The target is a hemerythrin-like domain-containing protein from Terasakiella.

Target sequence: MFIELTPEYMLGIEAIDEQHLKICEWINTLHDHSQKDLNPNKITETLNNLAEYTQKHFSYEEKIMFKYKLPGLAEHIKQHREFFIILEAMMDEYLMLEEEEAKPFTNRLLNFLQEWLLDHIMKEDMKIRDVMTD

Starting nanobody, numbered sequentially along the chain: QVQLQESGGGLVQAGGSLRLSCAASGSISSFKVMGWYRQAPGKEREFVATITSRGSTKYADSVKGRFTISRDNAKNTVYLQMNSLKPEDTAVYYCAVGEGPGLRNPSRIDYWGQGTQVTVSS

Predicted complex (target, then binder):
């Protein structure tokens, strides 16, 4: 398992926590493909599924924050947009790599996904918990 | 299924220009890369240029600065503008669709066009 959300990352909001766990499942699937066979078709399929699911998750978070007038919505939207700018650029770069460049690049992509997700949850998404729990 | 149809080949004098077009029929996913490859008689098919759906490009060293690949996503069409042509550019040019990485290797290509002849005379 490449990434695991420990209890301190749980917001206590069932829908958001389940979505975070699902994103982690996609990241772990990407890691497994990168370590076992580095199959480009499975890598690109997994990346597409991860991107689609993450987009839906970000939209859900933004809608919740807007509906309940939670603080930090503008910063959340900005971070979500910056994530996709970086992810889309990395996905485009991946498609143009030589075969021998693929594994080092995929490791870099996995590190980006892990670091971004964990940092974003702890610094920004936890603000949702502070307002909505209790 | 994807079908690829090239056009625009022909005979041109050294220093001249040609523009190749390739229309794709069928559905091409966003993770498919379109490109051009060429094969001179008695030689292996070689990479010329590729372009992603987002417009990122890659070129063989032998054509950098002379060839420009472009793409019209609405028409599912890719173009190759070939300038400053040399006799060594003489080849059958093939349109291709594949998934990276490793697209310099023709075995990574999923679909090939039938080819269009480009002949550059001195």
């Amino acid at each position: 398992m490449f990434i695991e959300l420990t209890p301190e990352y749980m917001l206590g909001i069932e829908a958001i926590d389940e979505q975070h766990l699902k994103i982690c499942e996609w990241i772990n699937t990407l890691h497994d493909h990168s370590q076992k066979d580095l199959n480009p078709n499975k890598i690109t399929e997994t990346l597409n599924n991860l991107a689609e699911y993450t987009q839906k998750h970000f939209s859900y978070e933004e809608k919740i924050m807007f509906k309940y007038k939670l603080p930090g919505l503008a910063e959340h939207i900005k971070q979500h947009r910056e994530f996709f700018i970086i992810l889309e650029a990395m996905m485009d770069e991946y498609l143009m790599l030589e075969e021998e460049e693929a594994k080092p690049f995929t490791n870099r992509l996995l590190n980006f996904l892990q670091e971004w997700l964990l940092d974003h949850i702890m610094k920004e998404d936890m603000k949702i918990r502070d307002v909505m729990t209790d | 299924q994807v079908q690829l149809q090239e056009s625009g080949g022909g005979l041109v004098q050294a220093g001249g220009s040609l523009r190749l077009s390739c229309a794709a029929s069928g559905s091409i996913s966003s993770f498919k890369v379109m490109g051009w490859y060429r094969q001179a008689p008695g030689k292996e098919r070689e990479f010329v240029a590729t372009i992603t759906s987002r417009g990122s490009t890659k070129y063989a060293d032998s054509v950098k600065g002379r060839f420009t690949i472009s793409r019209d996503n609405a028409k599912n069409t890719v173009y190759l503008q070939m300038n400053s042509l040399k006799p060594e550019d003489t080849a059958v040019y093939y349109c291709a669709v594949g998934e990276g990485p490793g697209l310099r290797n023709p075995s990574r290509i999923d679909y090939w066009g039938q080819g269009t002849q480009v002949t550059v005379s001195s």

All structures and binding effects described here are computed predictions, not laboratory measurements.

## Candidate 1: positions 32 and 99

The binder changes K32N in CDR1 and E99L in CDR3 are predicted to stabilize the complex. Residue 99, which only grazed target N41 and T44, now makes a backbone hydrogen bond to T44, while N32 brushes target L95. Binder F31 extends its packing to target A51 and E88. Shedding a negative charge may suit this acidic surface, though neither change is tested alone. This becomes the best design so far.

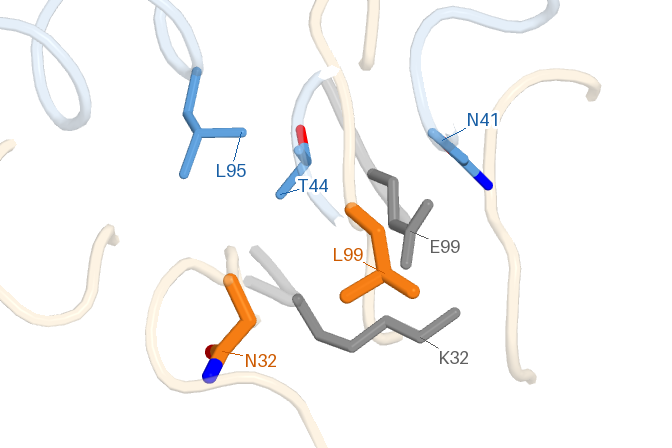
E99L and K32N near target N41, T44 and L95, with old side chains gray, new ones orange and target residues blue. In every panel, a dashed line is a polar contact in that particular model; only those that persist from model to model count as bonds in the text.

## Candidate 2: positions 31, 54, 101 and 102

With F31N, R54F, P101S and G102F, computed binding goes down. In CDR1, N31 hydrogen-bonds to target N48 but gives up the ring's packing on L47, A51, E88 and M91. In CDR3, S101 loses target P40 and Y94, and F102 loses the backbone hydrogen bond to L97. These losses may outweigh the new packing of F54, in CDR2, on target M91 and L95. The changes are dropped.

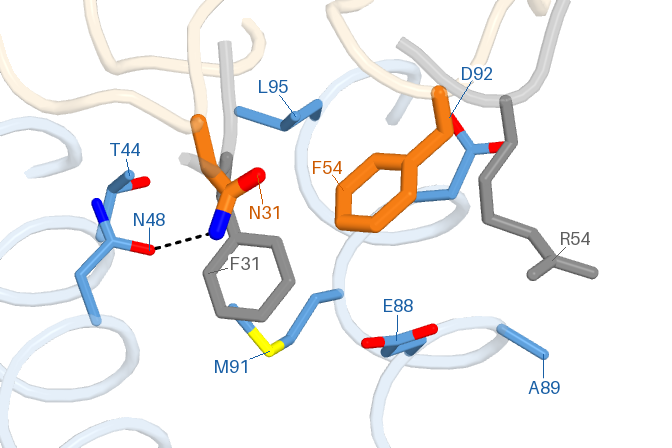
F31N and R54F with target N48, E88, M91, D92 and L95.

## Candidate 3: positions 31 and 103

F31N with L103Y is predicted to be harmless, but brings no gain and is not kept. N31 retains only target M91. In CDR3, Y103 packs on target M96 and hydrogen-bonds to E98, while binder K58 loses its bonds to those same residues. Gains and losses plausibly cancel.

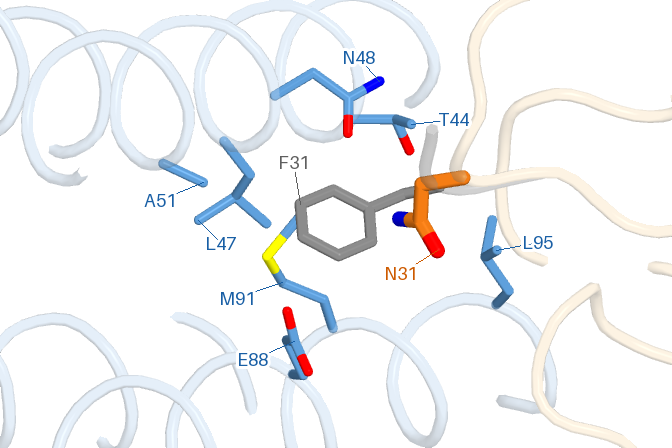
F31N with target L47, N48, A51, E88 and M91.

## Candidate 4: positions 30, 32, 101 and 108

Predicted affinity decreases sharply with S30R, N32D, P101G and R108K, which are discarded. The model cannot place this binder reliably, so its contacts are unknown. Previously, P101 rested on target P40, Y94 and L97, and R108 formed a salt bridge with target E99. Disturbing either could matter.

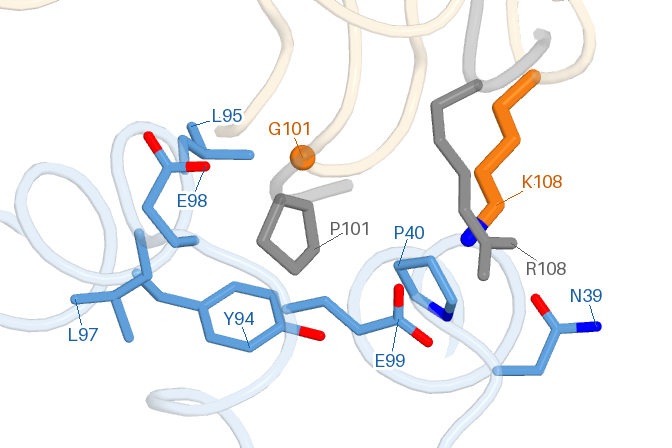
P101G and R108K with target P40, Y94, L97 and E99.

## Candidate 5: positions 31, 101, 107 and 109

The combination F31L, P101G, S107N and I109A is inferior by the score and is set aside. L31 keeps target M91 but shifts toward T44 and L95. G101 loses the proline's packing, and the backbone bond from binder G102 moves from target L97 to L95. Salt bridges to target E98 and E99 vanish too, suggesting that the binder has slipped. Binder positions 107 and 109 make no lasting contact either way.

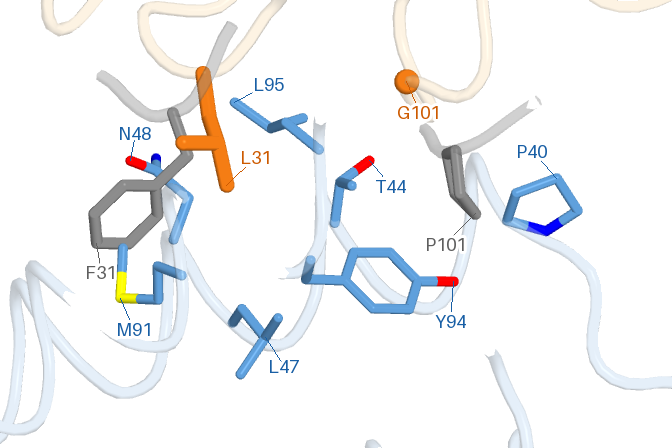
F31L and P101G with target P40, T44, M91, Y94 and L95.

## Candidate 6: positions 32 and 108

N32L and R108L are predicted to destabilize the complex strongly, and neither is kept. Binder residue 32 still only brushes target L95. L108 lies against target E99 but cannot pair with its charge as arginine did, making the lost salt bridge the likelier cause.

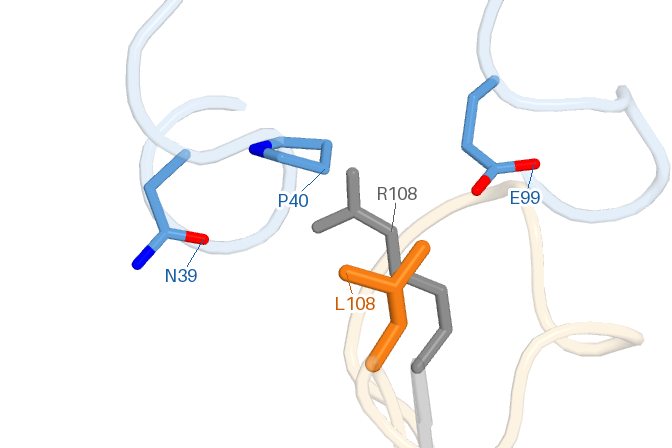
R108L with target N39, P40 and E99.

## Candidate 7: positions 99 and 101

Computed binding goes down steeply with L99E and P101G, so both are dropped. The restored binder glutamate keeps the backbone bond to target T44, which therefore does not require leucine. G101 leaves target P40, Y94 and L97, and binder F31 loses target A51 and E88. Extra negative charge and a looser loop may both contribute.

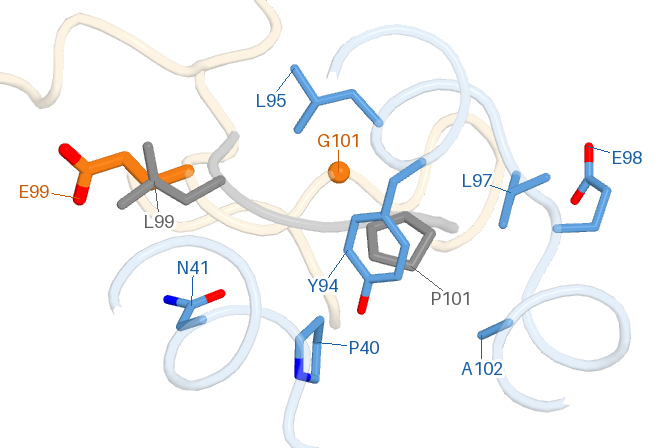
P101G and L99E with target P40, N41, Y94 and L97.

## Candidate 8: positions 32 and 33

The CDR1 pair N32I and V33M is predicted to be harmful and is not adopted. I32 merely grazes target L95, as asparagine did. The longer M33 keeps target L95 and adds M96, while binder F31 loses target A51. The contacts offer no clear explanation.

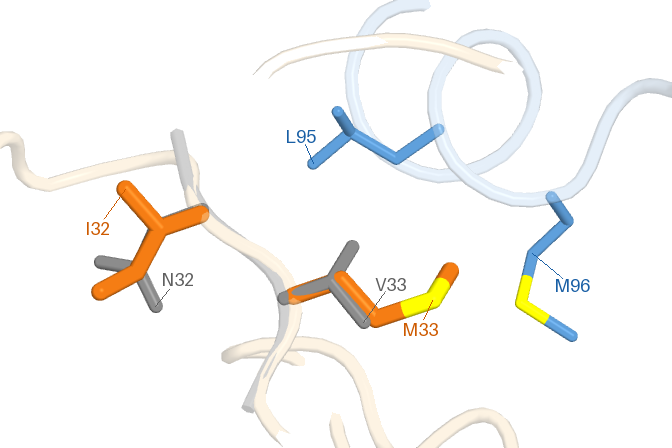
V33M and N32I with target L95 and M96.

## Candidate 9: positions 30, 33, 101 and 102

S30R, V33A, P101G and G102F leave predicted affinity about level, and the best design so far stands. A33 loosens its hold on target L95, and G101 only skims the proline's former partners. However, R30 gains a salt bridge to target E88, and F102 covers target P40, E98, E99 and A102 while keeping the backbone bond to L97. These gains may offset the missing proline.

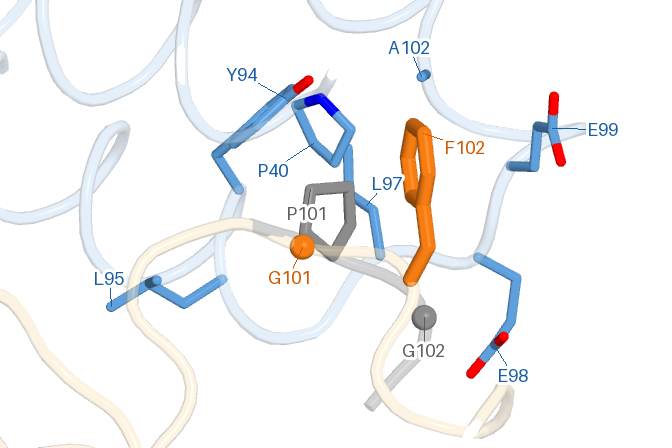
G102F and P101G with target P40, Y94, L97, E98, E99 and A102.

## Candidate 10: positions 32, 56, 102 and 104

Together, N32Q, S56G, G102K and R104T are far inferior by the score and are discarded. No dependable bound structure emerges. Binder S56 had hydrogen-bonded to target D92, G102 to L97, and R104 had paired with E98. Altering several polar anchors at once may be too much.

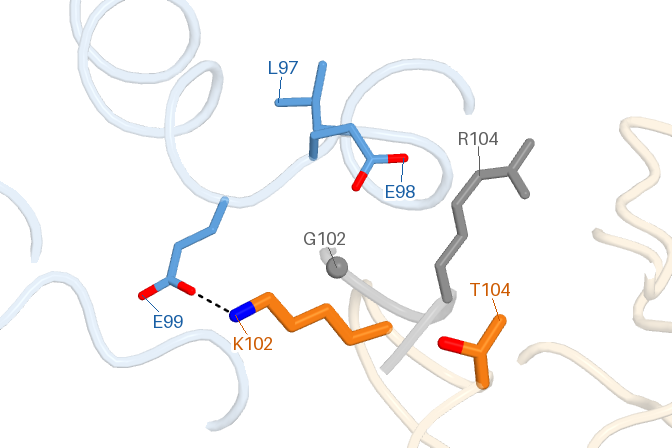
G102K and R104T with target L97, E98 and E99.

## Candidate 11: positions 53 and 54

Predicted affinity increases with S53R and R54W in CDR2. Like the arginine before it, W54 packs on target E88 and D92, but it exchanges A89 for M91. A broad ring against methionine plausibly buries more nonpolar surface. R53 makes no stable contact, although its charge could help at a distance. This is now the best design so far.

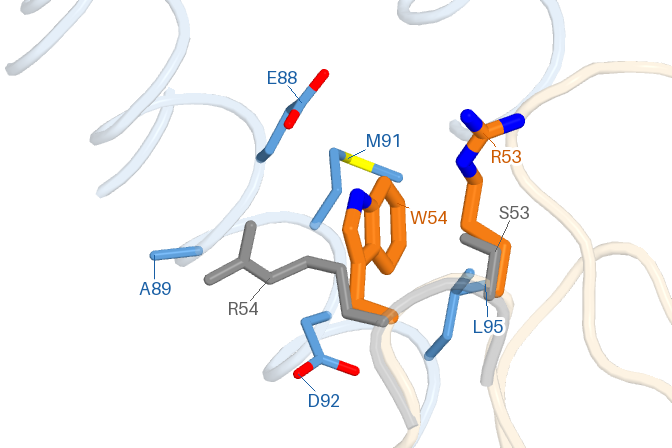
R54W and S53R with target E88, A89, M91 and D92.

## Candidate 12: positions 54, 56, 99 and 102

W54R, S56G, L99G and G102F are predicted to be very harmful and are dropped. R54 gains a salt bridge to target E88 but loses M91. G56 and G99 lose the hydrogen bonds to target D92 and T44, respectively. F102 packs widely, this time without the backbone bond to target L97. Its added surface apparently cannot cover these losses.

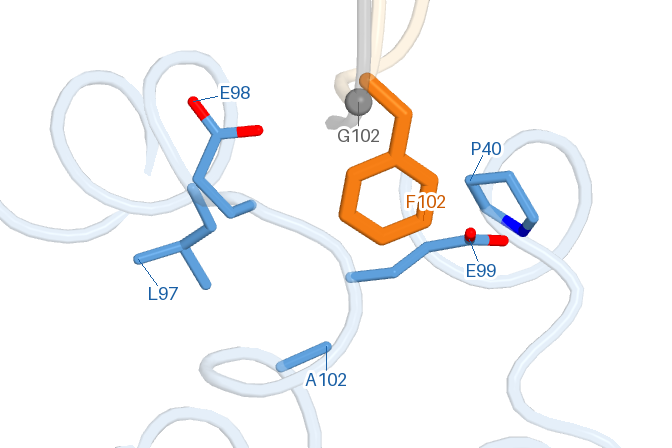
G102F with target P40, L97, E98, E99 and A102.

## Candidate 13: positions 32 and 54

Restoring two starting residues, through N32K and W54R, is predicted to destabilize the complex, so the best design so far stays. Binder residue 32 still grazes target L95. R54 trades target M91 for A89 and adds a backbone bond to D92. With binder R53 still present, this hints that tryptophan drove the earlier gain, though N32K clouds the comparison.

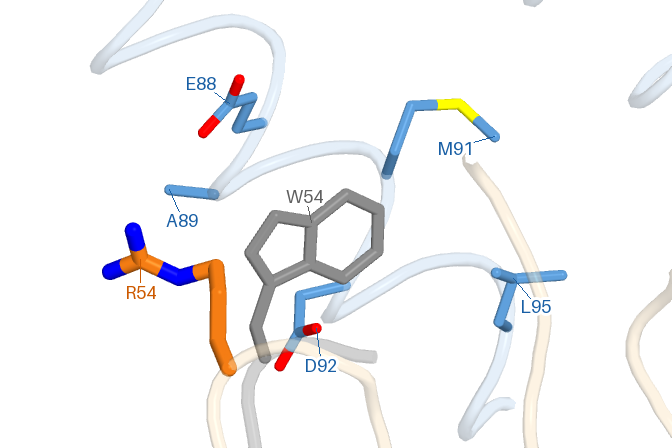
W54R with target E88, A89, M91 and D92.

## Candidate 14: positions 54 and 101

With W54R and P101G, computed binding goes down markedly, and both are discarded. The binder's position is uncertain. The changes remove rings from two separate patches, one at target M91 and one at P40, Y94, L97 and A102. Since W54R cost less alongside N32K, the missing proline probably adds to the damage.

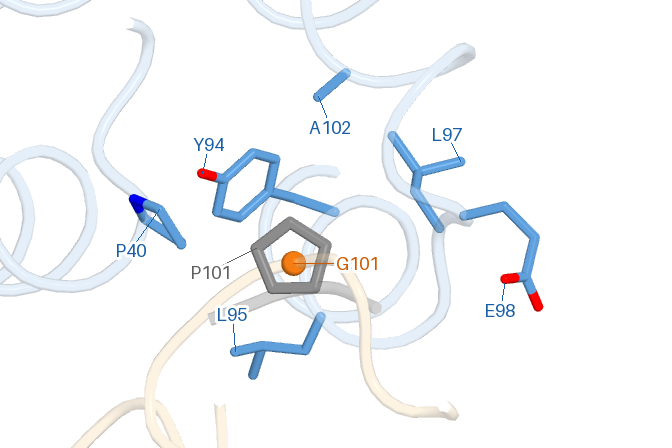
P101G with target P40, Y94, L97 and A102.

## Candidate 15: positions 30, 56, 105 and 110

The set S30R, S56R, N105S and D110I is superior by the score. R30, where serine only grazed target N48, bonds to it through the backbone, packs on F84 and forms a salt bridge with E88. R56 forms another with target D92 and extends the packing to E93. In CDR3, position 105 stays clear of the target, and I110 gives up a hydrogen bond to target N41. Charge pairing is the likely benefit, though no change is isolated. All four enter the best design so far.

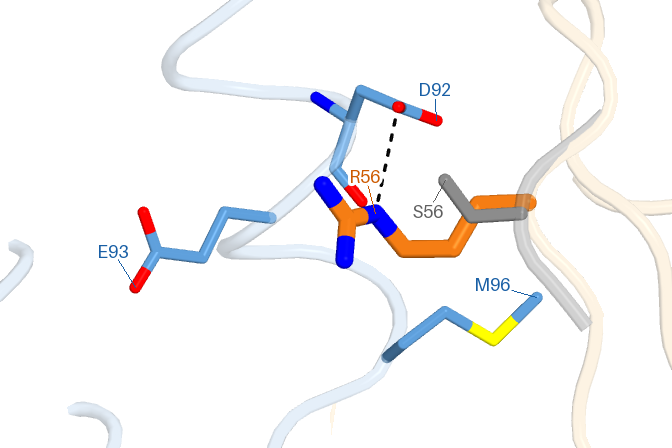
S56R with target D92, E93 and M96.

## Candidate 16: positions 31 and 108

Predicted affinity decreases with F31L and R108N, which are not kept. L31 loses target A51, L87 and the backbone bond to N48, while neighboring binder residues S29 and R30 also loosen from N48. N108 only hydrogen-bonds to target E99, where arginine formed a salt bridge. Either loss could be responsible.

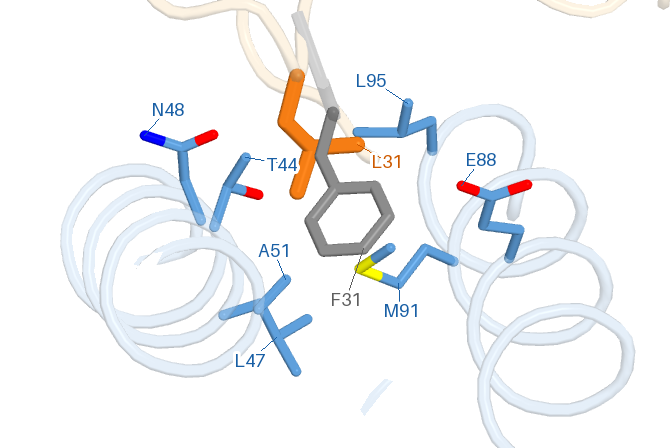
F31L with target T44, L47, N48, A51, M91 and L95.

## Candidate 17: positions 99 and 104

L99A and R104F are predicted to be harmful and are dropped. Leucine had been packing on target N41, T44 and E45, whereas alanine packs only on N41 and bonds to T44 through its backbone. F104 touches target E98 but cannot form the salt bridge. Less burial and less charge pairing probably both count.

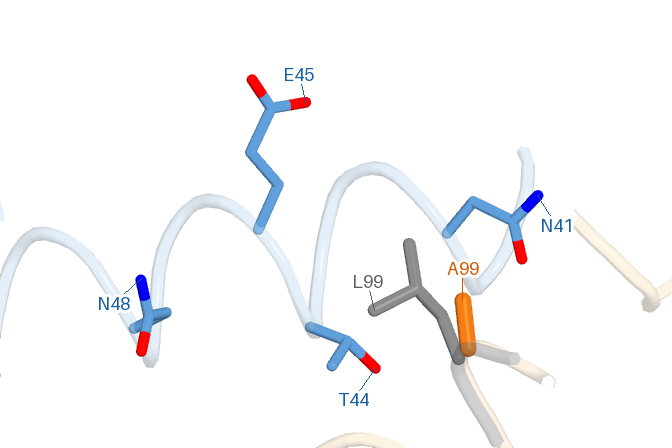
L99A with target N41, T44, E45 and N48.

## The resulting design

Candidate 15 is best overall, with a confidently modelled interface and predicted affinity far above the start. It carries S30R, K32N, S53R, R54W, S56R, E99L, N105S and D110I.

Final sequence: QVQLQESGGGLVQAGGSLRLSCAASGSISRFNVMGWYRQAPGKEREFVATITRWGRTKYADSVKGRFTISRDNAKNTVYLQMNSLKPEDTAVYYCAVGLGPGLRSPSRIIYWGQGTQVTVSS

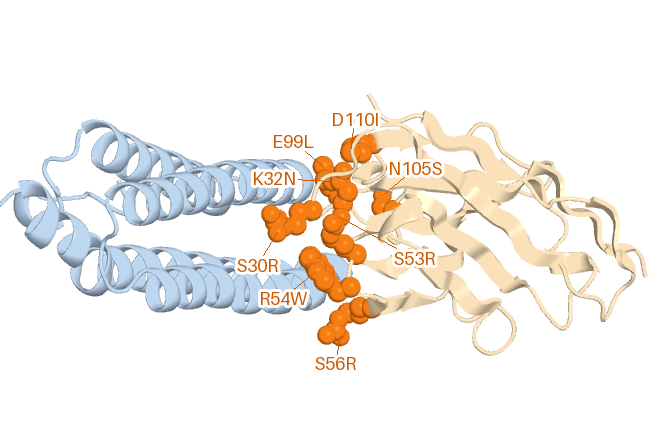
The final complex, target pale blue and binder pale orange, with side chains that differ from the start as orange spheres.

## What this target wants

The predictions favor nonpolar packing supported by positive charge. Binder F31 covers target L47, A51, L87 and M91, W54 lies on E88 and D92, L99 on N41, T44 and E45, and V33 on L95. Binder P101 fits against target P40, Y94 and L97, with G102 supplying a backbone bond to L97. Around these, binder R30 pairs with target E88, R56 with D92, K58 and R104 with E98, and R108 with E99.

The predictions disfavor neutralizing binder positions 104 and 108, returning to arginine at 54, or shrinking 31, 99 and 101, although losses at 31 and 101 sometimes appear to be offset nearby. Because every candidate combines changes, these single-position preferences remain inferences.